Student: The target is a bacterial DUF86 domain-containing protein, with this sequence: MSRHARARLNDITLACDAISRYVDRADSNDEIVFDAIRLRLLEIGEAVKDLGPEMFSTEPGVPWREIARMRDHLAHRYFDTAHAVVNATARDDIPLLAAATERLLAGIDEN

The starting nanobody, numbered sequentially along its chain, is: QVQLVESGGGLVQAGGSLRLSCTASGRTDRIKYYAWFRQAPGKEREFLATVNWIGGNTYYMDSVKGRFTISRDKGKNTVYLQMDSLKPEDTAVYYCTASPWPATDYRYWGQGTQVTVSS

Modelled complex:
């Protein structure tokens, strides 16, 4: 259903925007900032998992399967979610994910 | 179907240096990150450093920043870990890993190379 899909894609967009603000405004070594980014990453993984793989077929360059599985790793805290990994994700990947999500949203609006 | 082969481990005295290599082969077109982990006896696997294969950005854990340097050679499909000022607590099996996404399961692992630092 496109209403459900739009809502989840908007959730992803909002989380990406929040992560970008957190990284720009605070020292990336701040534990509060890292916890906030980790929460937003968890929300992204949850939304991607909820939508399923067919929603993302027009954006094969993004590793949606790995993003969906990210929630489980972050939620359990038994895996080393090092500050370096959080930094790499937030700085290198989140902008690309945001752009892909905007393209998916645009595709829903055209239909 | 990515294969990773580590080399360069060995025995070294405290304060010494080693350079680890990890050569990738197979279907590497979707791999965006390479990383080094280590596992000391009786301890959990520890992330050390990662490099973004495309852009070259590097990220390090505080415990090794300034002593370890990750780098890449795209022409050889090889990632390096230069380890300087080695300490006995750096003794571990070092693993190379590859992933399309850094905060997820590391699907592709090498078999590991032993580094032993004597005091």
């Amino acid at each position: 259903m496109s209403r459900h899909a739009r809502a989840r894609l908007n959730d992803i967009t909002l989380a990406c925007d929040a992560i970008s603000r957190y990284v720009d405004r605070a020292d990336s070594n701040d534990e509060i900032v890292f916890d906030a980014i980790r929460l937003r990453l968890l929300e992204i993984g949850e939304a991607v998992k909820d939508l399923g793989p067919e929603m993302f077929s027009t954006e094969p360059g993004v590793p949606w399967r790995e993003i969906a599985r990210m929630r489980d790793h972050l939620a359990h805290r038994y895996f080393d979610t090092a500050h370096a990994v959080v930094n790499a994700t937030a700085r290198d990947d989140i902008p690309l994910l945001a752009a892909a999500t905007e393209r998916l949203l645009a595709g829903i609006d055209e239909n | 179907q990515v294969q990773l082969v580590e080399s360069g481990g060995g025995l070294v005295q405290a304060g010494g240096s080693l350079r680890l290599s990890c050569t990738a082969s197979g279907r590497t077109d979707r791999i965006k990150y390479y990383a080094w982990f280590r596992q000391a006896p009786g301890k959990e696997r520890e992330f050390l450093a990662t490099v973004n294969w495309i852009g070259g950005n590097t990220y390090y854990m505080d415990s090794v920043k300034g002593r370890f340097t990750i780098s890449r050679d795209k022409g050889k499909n090889t990632v390096y870990l230069q380890m300087d000022s080695l300490k006995p607590e750096d003794t571990a099996v070092y693993y190379c890993t590859a992933s399309p996404w850094p905060a997820t399961d590391y699907r592709y692992w090498g078999q590991g190379t032993q580094v032993t630092v004597s005091s």

Tutor: All the structures and binding effects we discuss are computed, not measured.

Student: What does Tyr33Pro + Tyr59Gln, in CDR1 and CDR2 of the binder, do?

Tutor: It comes out far behind the starting design in the prediction. Originally, Tyr33 lies against the target's Ala88 and Asp93, hydrogen bonding to the backbone of Ala88 and to Asp93. Tyr59 covers Ala84, Asn87, Ala88 and Asp92, with a hydrogen bond to Asp92. The mutant cannot be placed reliably, so its contacts are unknown, but giving up both rings probably removes much of the hold on this helical surface.

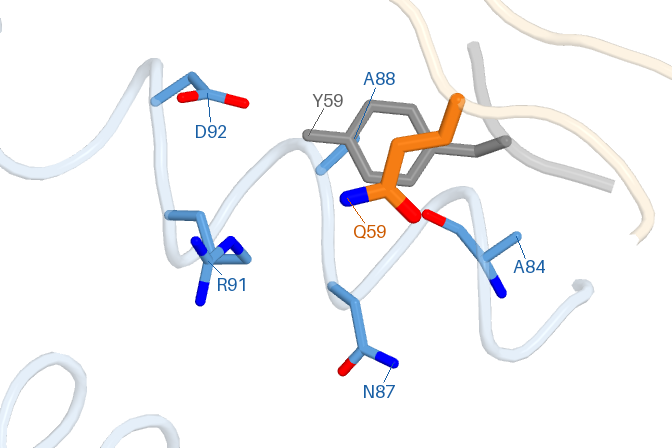
Tyr59Gln near the target's Ala84, Asn87, Ala88, Arg91 and Asp92, with the old side chain gray, the new one orange and target residues blue. The close-ups each come from a single predicted structure, whose polar contacts are dashed; only those that persist from model to model count as bonds in the text.

Student: How about Gly55Ser + Pro102Ala, in CDR2 and CDR3?

Tutor: Predicted binding is improved, and this becomes the running best. Pro102 only grazes the target's Thr89 and Asp93, whereas Ala102 settles against Ala88 and Thr89 and hydrogen bonds to Asp93 through its backbone. The binder's neighbouring Ala103 gains packing and a backbone hydrogen bond with Thr89. Replacing proline frees a backbone NH and may let the loop sit closer. Ser55 merely brushes Asp92, where glycine has no stable contact, though the two mutations are not tested separately.

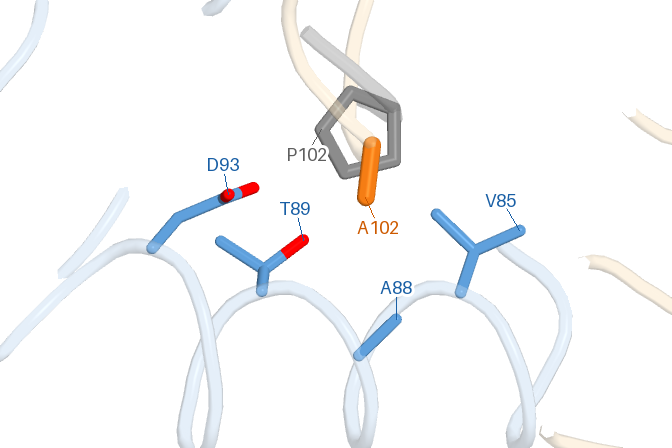
Pro102Ala beside the target's Val85, Ala88, Thr89 and Asp93.

Student: And if we add Lys32Arg in CDR1 + Ala103Leu in CDR3?

Tutor: The modelled interface improves, so both are carried forward. Ala103 touches the target's Met70 and Thr89. Leucine reaches Leu74 and Val85 as well as Thr89, and keeps the backbone hydrogen bond. Lys32's salt bridge with Asp93 gives way to faint contacts by arginine, while the binder's Thr104 gains a hydrogen bond to Glu66. Better filling of a hydrophobic patch is a plausible reason for the gain, although leucine cannot be given sole credit.

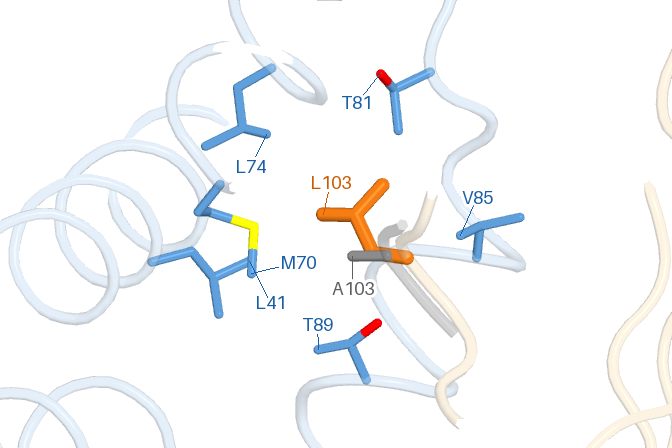
Ala103Leu among the target's Met70, Leu74, Thr81, Val85 and Thr89.

Student: What happens with Ala102Val + Leu103Ser, both in CDR3?

Tutor: The pair is predicted to be severely damaging. Val102 touches the target's Val85 and Ala88 but lacks the backbone hydrogen bond to Asp93. Ser103 contacts Phe79, losing leucine's packing on Leu74, Val85 and Thr89 and its backbone bond to Thr89. A branched residue may crowd the first position, while a small polar one probably leaves the hydrophobic patch poorly covered.

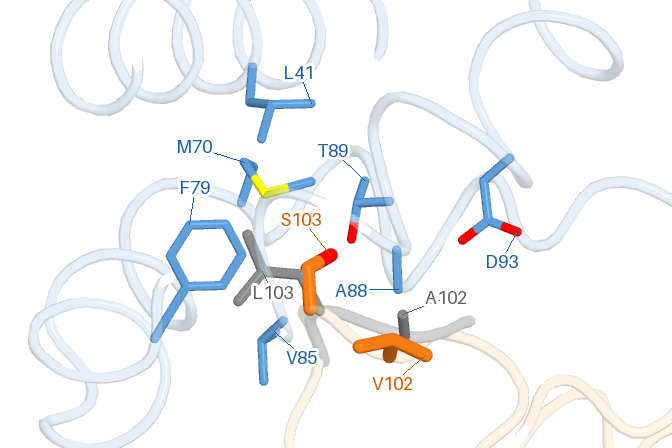
Ala102Val + Leu103Ser near the target's Met70, Phe79, Val85, Ala88, Thr89 and Asp93.

Student: What about Thr58Ala in CDR2?

Tutor: Predicted binding is essentially unchanged. Neither threonine nor alanine makes a lasting contact with the target here, so there seems little to gain or lose. The running best keeps Thr58.

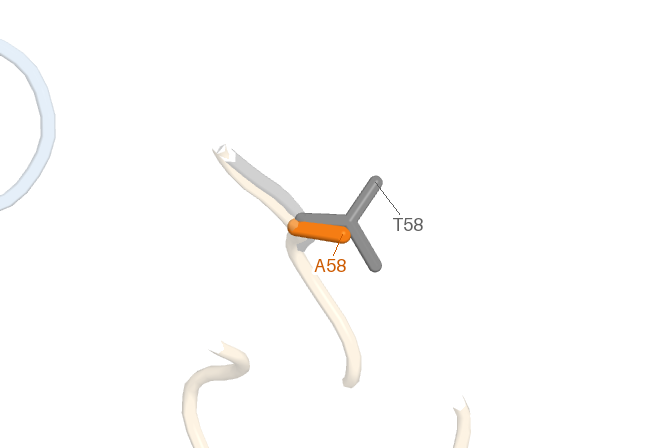
Thr58Ala, with no target residue near enough to be drawn.

Student: How does Tyr59Gln fare by itself?

Tutor: The modelled interface deteriorates sharply. Glutamine still touches the target's Ala84 and Ala88, but loses tyrosine's contact with Asn87 and both its packing and its hydrogen bond at Asp92. The binder's Asn52 loses its own bond to Asp92 too. Glutamine can form hydrogen bonds, but it apparently cannot replace a broad ring that lies along the helix and holds a hydroxyl in position.

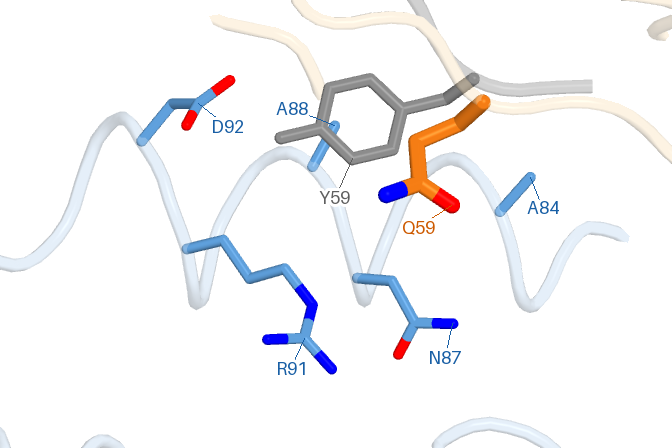
Tyr59Gln against the target's Ala84, Asn87, Ala88, Arg91 and Asp92.

Student: What does the prediction say about Tyr33Trp in CDR1?

Tutor: It comes out ahead and joins the running best. In the design it is compared with, Tyr33 touches and hydrogen bonds to the target's Asp93. Tryptophan keeps both interactions and spreads onto Ala88 and Asp92. Nearby, the binder's Arg32 gains contact with Leu96, and in CDR3 Pro100 meets Glu66 as Thr104 loses its bond there. The larger indole ring seems to suit this spot because it covers more surface while still offering a hydrogen bond donor.

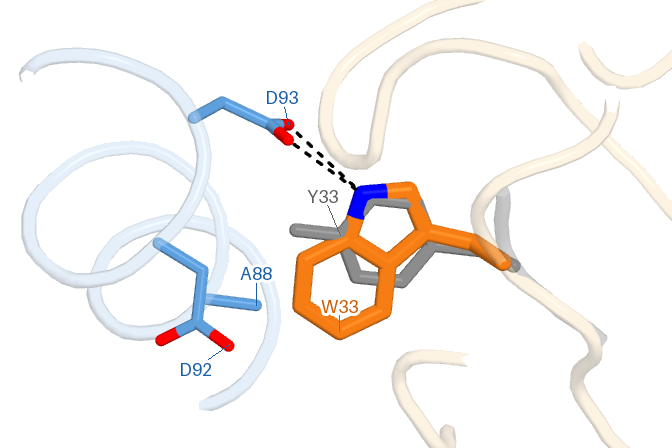
Tyr33Trp beside the target's Ala88, Asp92 and Asp93.

Student: Where does Thr50Leu in CDR2 + Ala102His in CDR3 land?

Tutor: Far behind the running best in the prediction. Position 50 only skims the target's Ala88 with either side chain. His102 adds contact with Val85 and a hydrogen bond to Thr89, but loses alanine's backbone bond to Asp93. Elsewhere some contacts form and others go, including those of the binder's Pro100 with Pro63 and Leu103 with His73. The ring may be pushing CDR3 out of place, though Leu50 could also contribute.

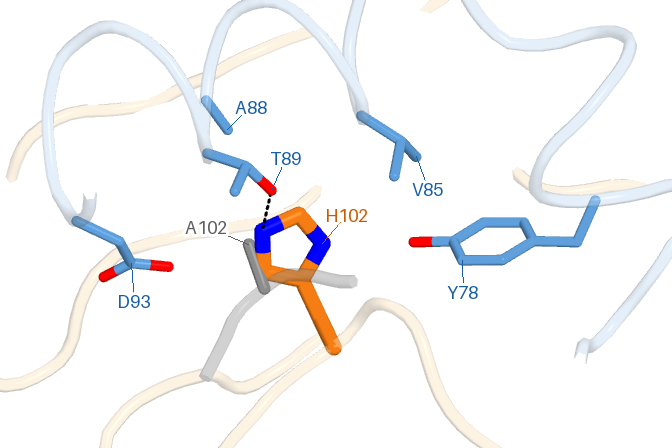
Ala102His near the target's Tyr78, Val85, Ala88, Thr89 and Asp93.

Student: What is the effect of Arg107Tyr in CDR3?

Tutor: It is predicted to be tolerated, with no clear gain, so arginine stays. Arg107 forms a salt bridge with the target's Glu66 but also sits near the positive Arg65 and Arg69. Tyrosine has no persistent contact. Losing attraction and repulsion together may roughly cancel out.

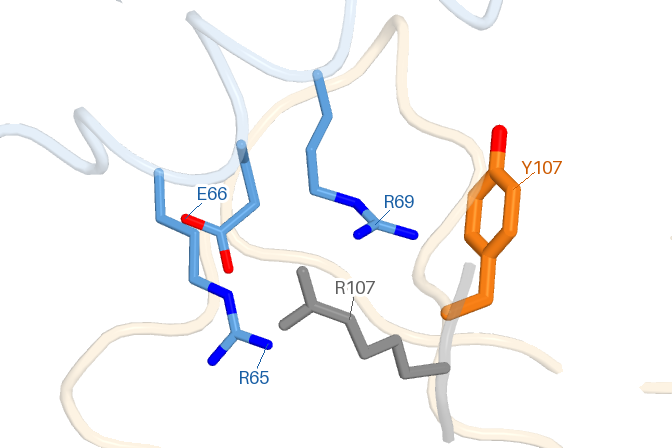
Arg107Tyr near the target's Arg65, Glu66 and Arg69.

Student: And Arg30Gly in CDR1 + Arg107Asp, which reverses that charge?

Tutor: Predicted binding stays about the same, and neither is kept. Asp107 forms salt bridges with the target's Arg65 and Arg69, but now faces the like charge of Glu66. This mixed patch seems to offer either charge a compromise. Gly30 gives up arginine's hydrogen bond to the backbone of Pro60, in a target loop, at no evident net cost.

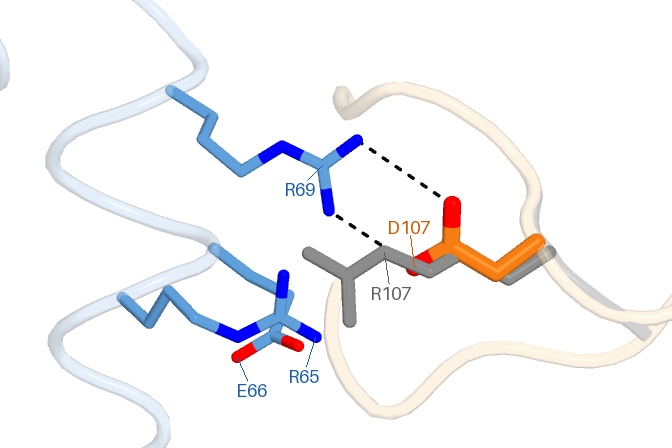
Arg107Asp beside the target's Arg65, Glu66 and Arg69.

Student: How does Leu103Pro + Arg107Lys compare?

Tutor: Predicted binding is reduced. In the running best, Leu103 nestles among the target's Met70, His73, Leu74, Thr81, Val85 and Thr89. Proline touches only Met70, Phe79 and Thr89, and the backbone hydrogen bond to Thr89 is gone. Lys107 keeps the salt bridge with Glu66, so the likelier cause is proline, with its short reach and constrained backbone.

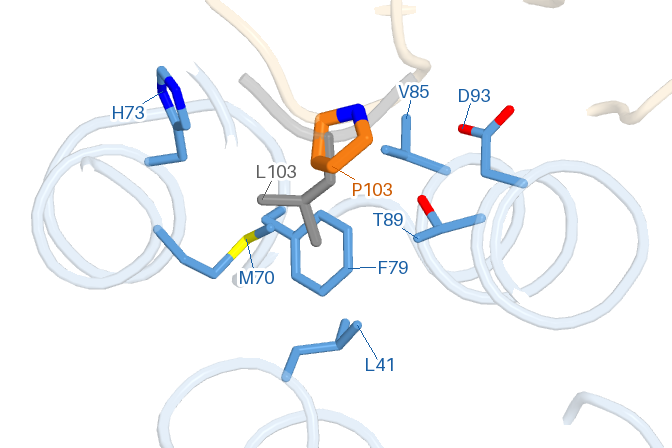
Leu103Pro near the target's Met70, His73, Phe79, Val85 and Thr89.

Student: What does Ala102Phe do on its own?

Tutor: The modelled interface deteriorates greatly. Phenylalanine keeps the backbone bond to the target's Asp93 and the contact with Ala88, trading Thr89 for Val85. The effects spread: the binder's framework residue Phe47 and Tyr59 both lose Ala84, and Pro100 loses Pro63, although Thr104 and Tyr106 gain contacts with Glu66. Since the backbone bond survives, bulk looks like the problem. That reading also fits the candidates carrying valine or histidine here.

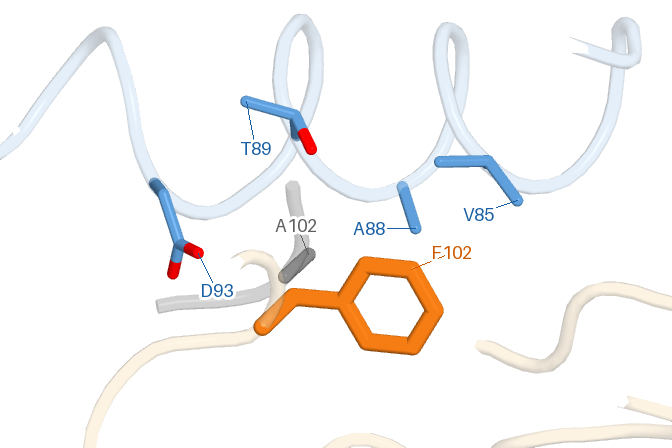
Ala102Phe against the target's Val85, Ala88, Thr89 and Asp93.

Student: What comes of Tyr59Thr + Arg107Lys?

Tutor: This candidate comes out behind in the prediction. Thr59 touches the target's Ala84 and hydrogen bonds to Arg91, but gives up tyrosine's contacts with Asn87, Ala88 and Asp92. As with glutamine, the binder's Asn52 also loses its bond to Asp92. Lys107 has no stable contact this time, but neither does the tolerated Tyr107, which points toward the missing ring at 59.

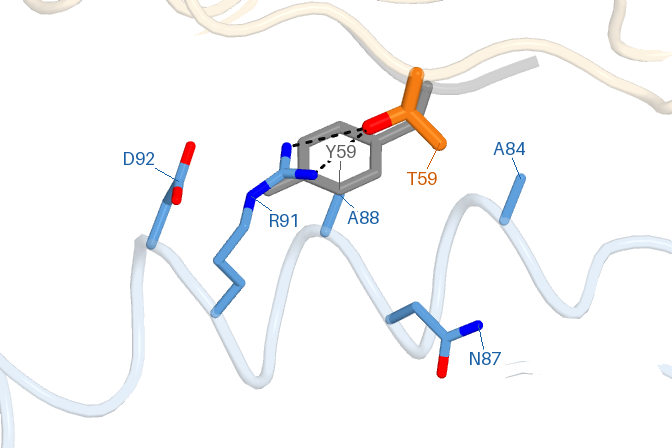
Tyr59Thr beside the target's Ala84, Asn87, Ala88, Arg91 and Asp92.

Student: How about Arg30Lys in CDR1 + Asp105Gln in CDR3?

Tutor: The pair is predicted to be tolerated, leaving the running best as it is. Lysine preserves the hydrogen bond to the backbone of the target's Pro60. Gln105 loses aspartate's salt bridge with Arg69 and hydrogen bond to His73, and finds no steady replacement. The contacts alone don't explain why that costs so little, though surface polar bonds compete with water and often add little.

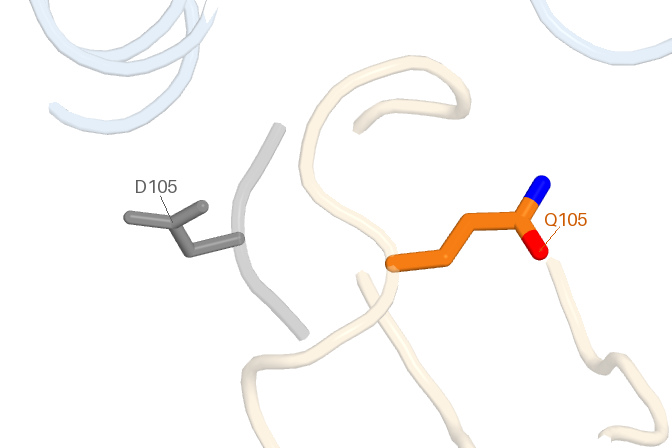
Asp105Gln, with the old binder laid onto the new pose and no target residue near enough to be drawn.

Student: What happens with Pro100Lys in CDR3?

Tutor: There is no appreciable change in predicted binding, and proline stays. Pro100 rests against the target's Pro63 and Glu66. Lysine retains only the Pro63 contact and forms no salt bridge with Glu66, a reminder that nearby opposite charges need not pair up.

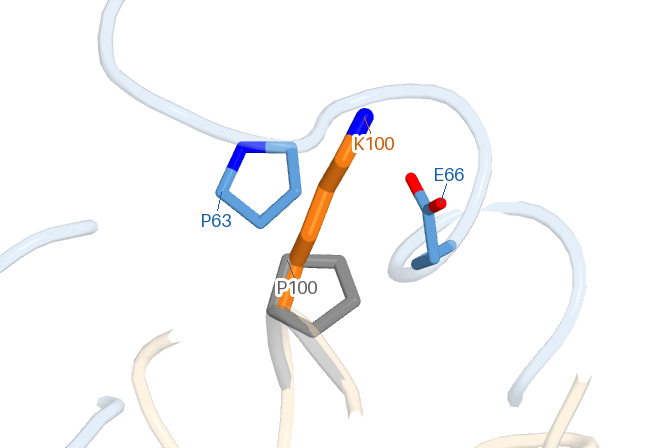
Pro100Lys near the target's Pro63 and Glu66.

Student: And Asp105Phe + Arg107Ala?

Tutor: That combination is predicted to be damaging. Phe105 exchanges aspartate's bonds with the target's Arg69 and His73 for packing on Phe79, and Ala107 makes no lasting contact. The binder's Pro100 also loses Glu66, Ala102 loses Thr89 and Leu103 loses His73. Other candidates shed the polar contacts at 105 or 107 without clear harm, so the cause may be the disturbed CDR3 packing, or losing both sets at once.

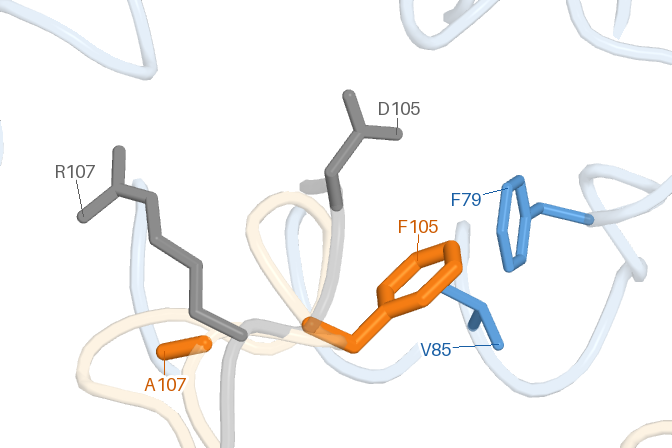
Asp105Phe + Arg107Ala near the target's Phe79 and Val85, with the old binder laid onto the new pose.

Student: What about Asn57His in CDR2 + Pro100Leu?

Tutor: Predicted binding is practically unchanged, so neither is carried forward. Histidine reproduces asparagine's packing and hydrogen bond with the target's Asp92. Leu100, like lysine, keeps Pro63 and lets go of Glu66. Each seems to preserve what matters at its position without adding anything.

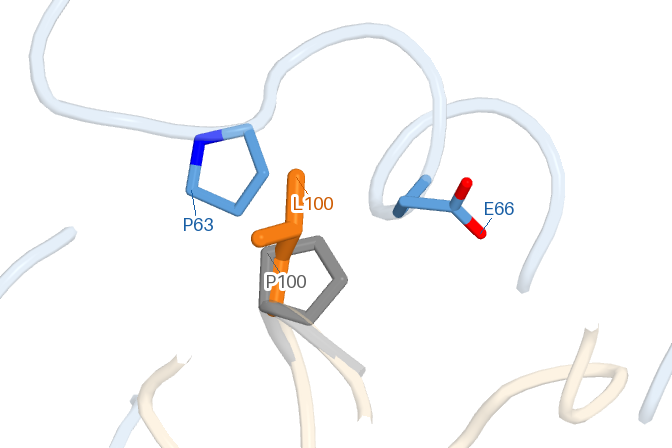
Pro100Leu beside the target's Pro63 and Glu66.

Student: Which design is best overall?

Tutor: The one carrying Lys32Arg + Tyr33Trp + Gly55Ser + Pro102Ala + Ala103Leu. It comes out far ahead of the starting design in the prediction, and its interface is modelled with confidence. Its sequence is: QVQLVESGGGLVQAGGSLRLSCTASGRTDRIRWYAWFRQAPGKEREFLATVNWISGNTYYMDSVKGRFTISRDKGKNTVYLQMDSLKPEDTAVYYCTASPWALTDYRYWGQGTQVTVSS

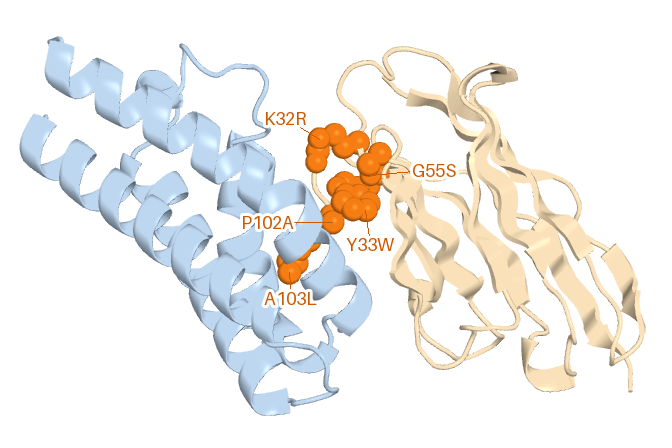
The whole final complex, with the target pale blue, the binder pale orange and side chains that differ from the start as orange spheres.

Student: So what does this target want from a binder?

Tutor: The predictions favor aromatic cover and hydrogen bond donors along the target's helical stretch from Ala84 to Asp93. The binder's Trp33 and Tyr59 supply both, while Asn52 and Asn57 bond to Asp92. In the final model Arg32 also forms a salt bridge with Asp93.

In CDR3, they favor a small alanine at 102 and a hydrophobic leucine at 103, which reaches the target's Met70, Leu74 and Val85, with their backbones bonded to Asp93 and Thr89 respectively. Trp101 lies against Pro63, Ile67 and Met70, but is never varied, so its importance is untested.

Binder positions 30, 57, 58, 100 and 107 accept some substitutions without predicted gain, as does 105 with glutamine. The predictions argue against bulk at 102, serine or proline at 103, removing the ring at 59, and combining Phe105 with Ala107.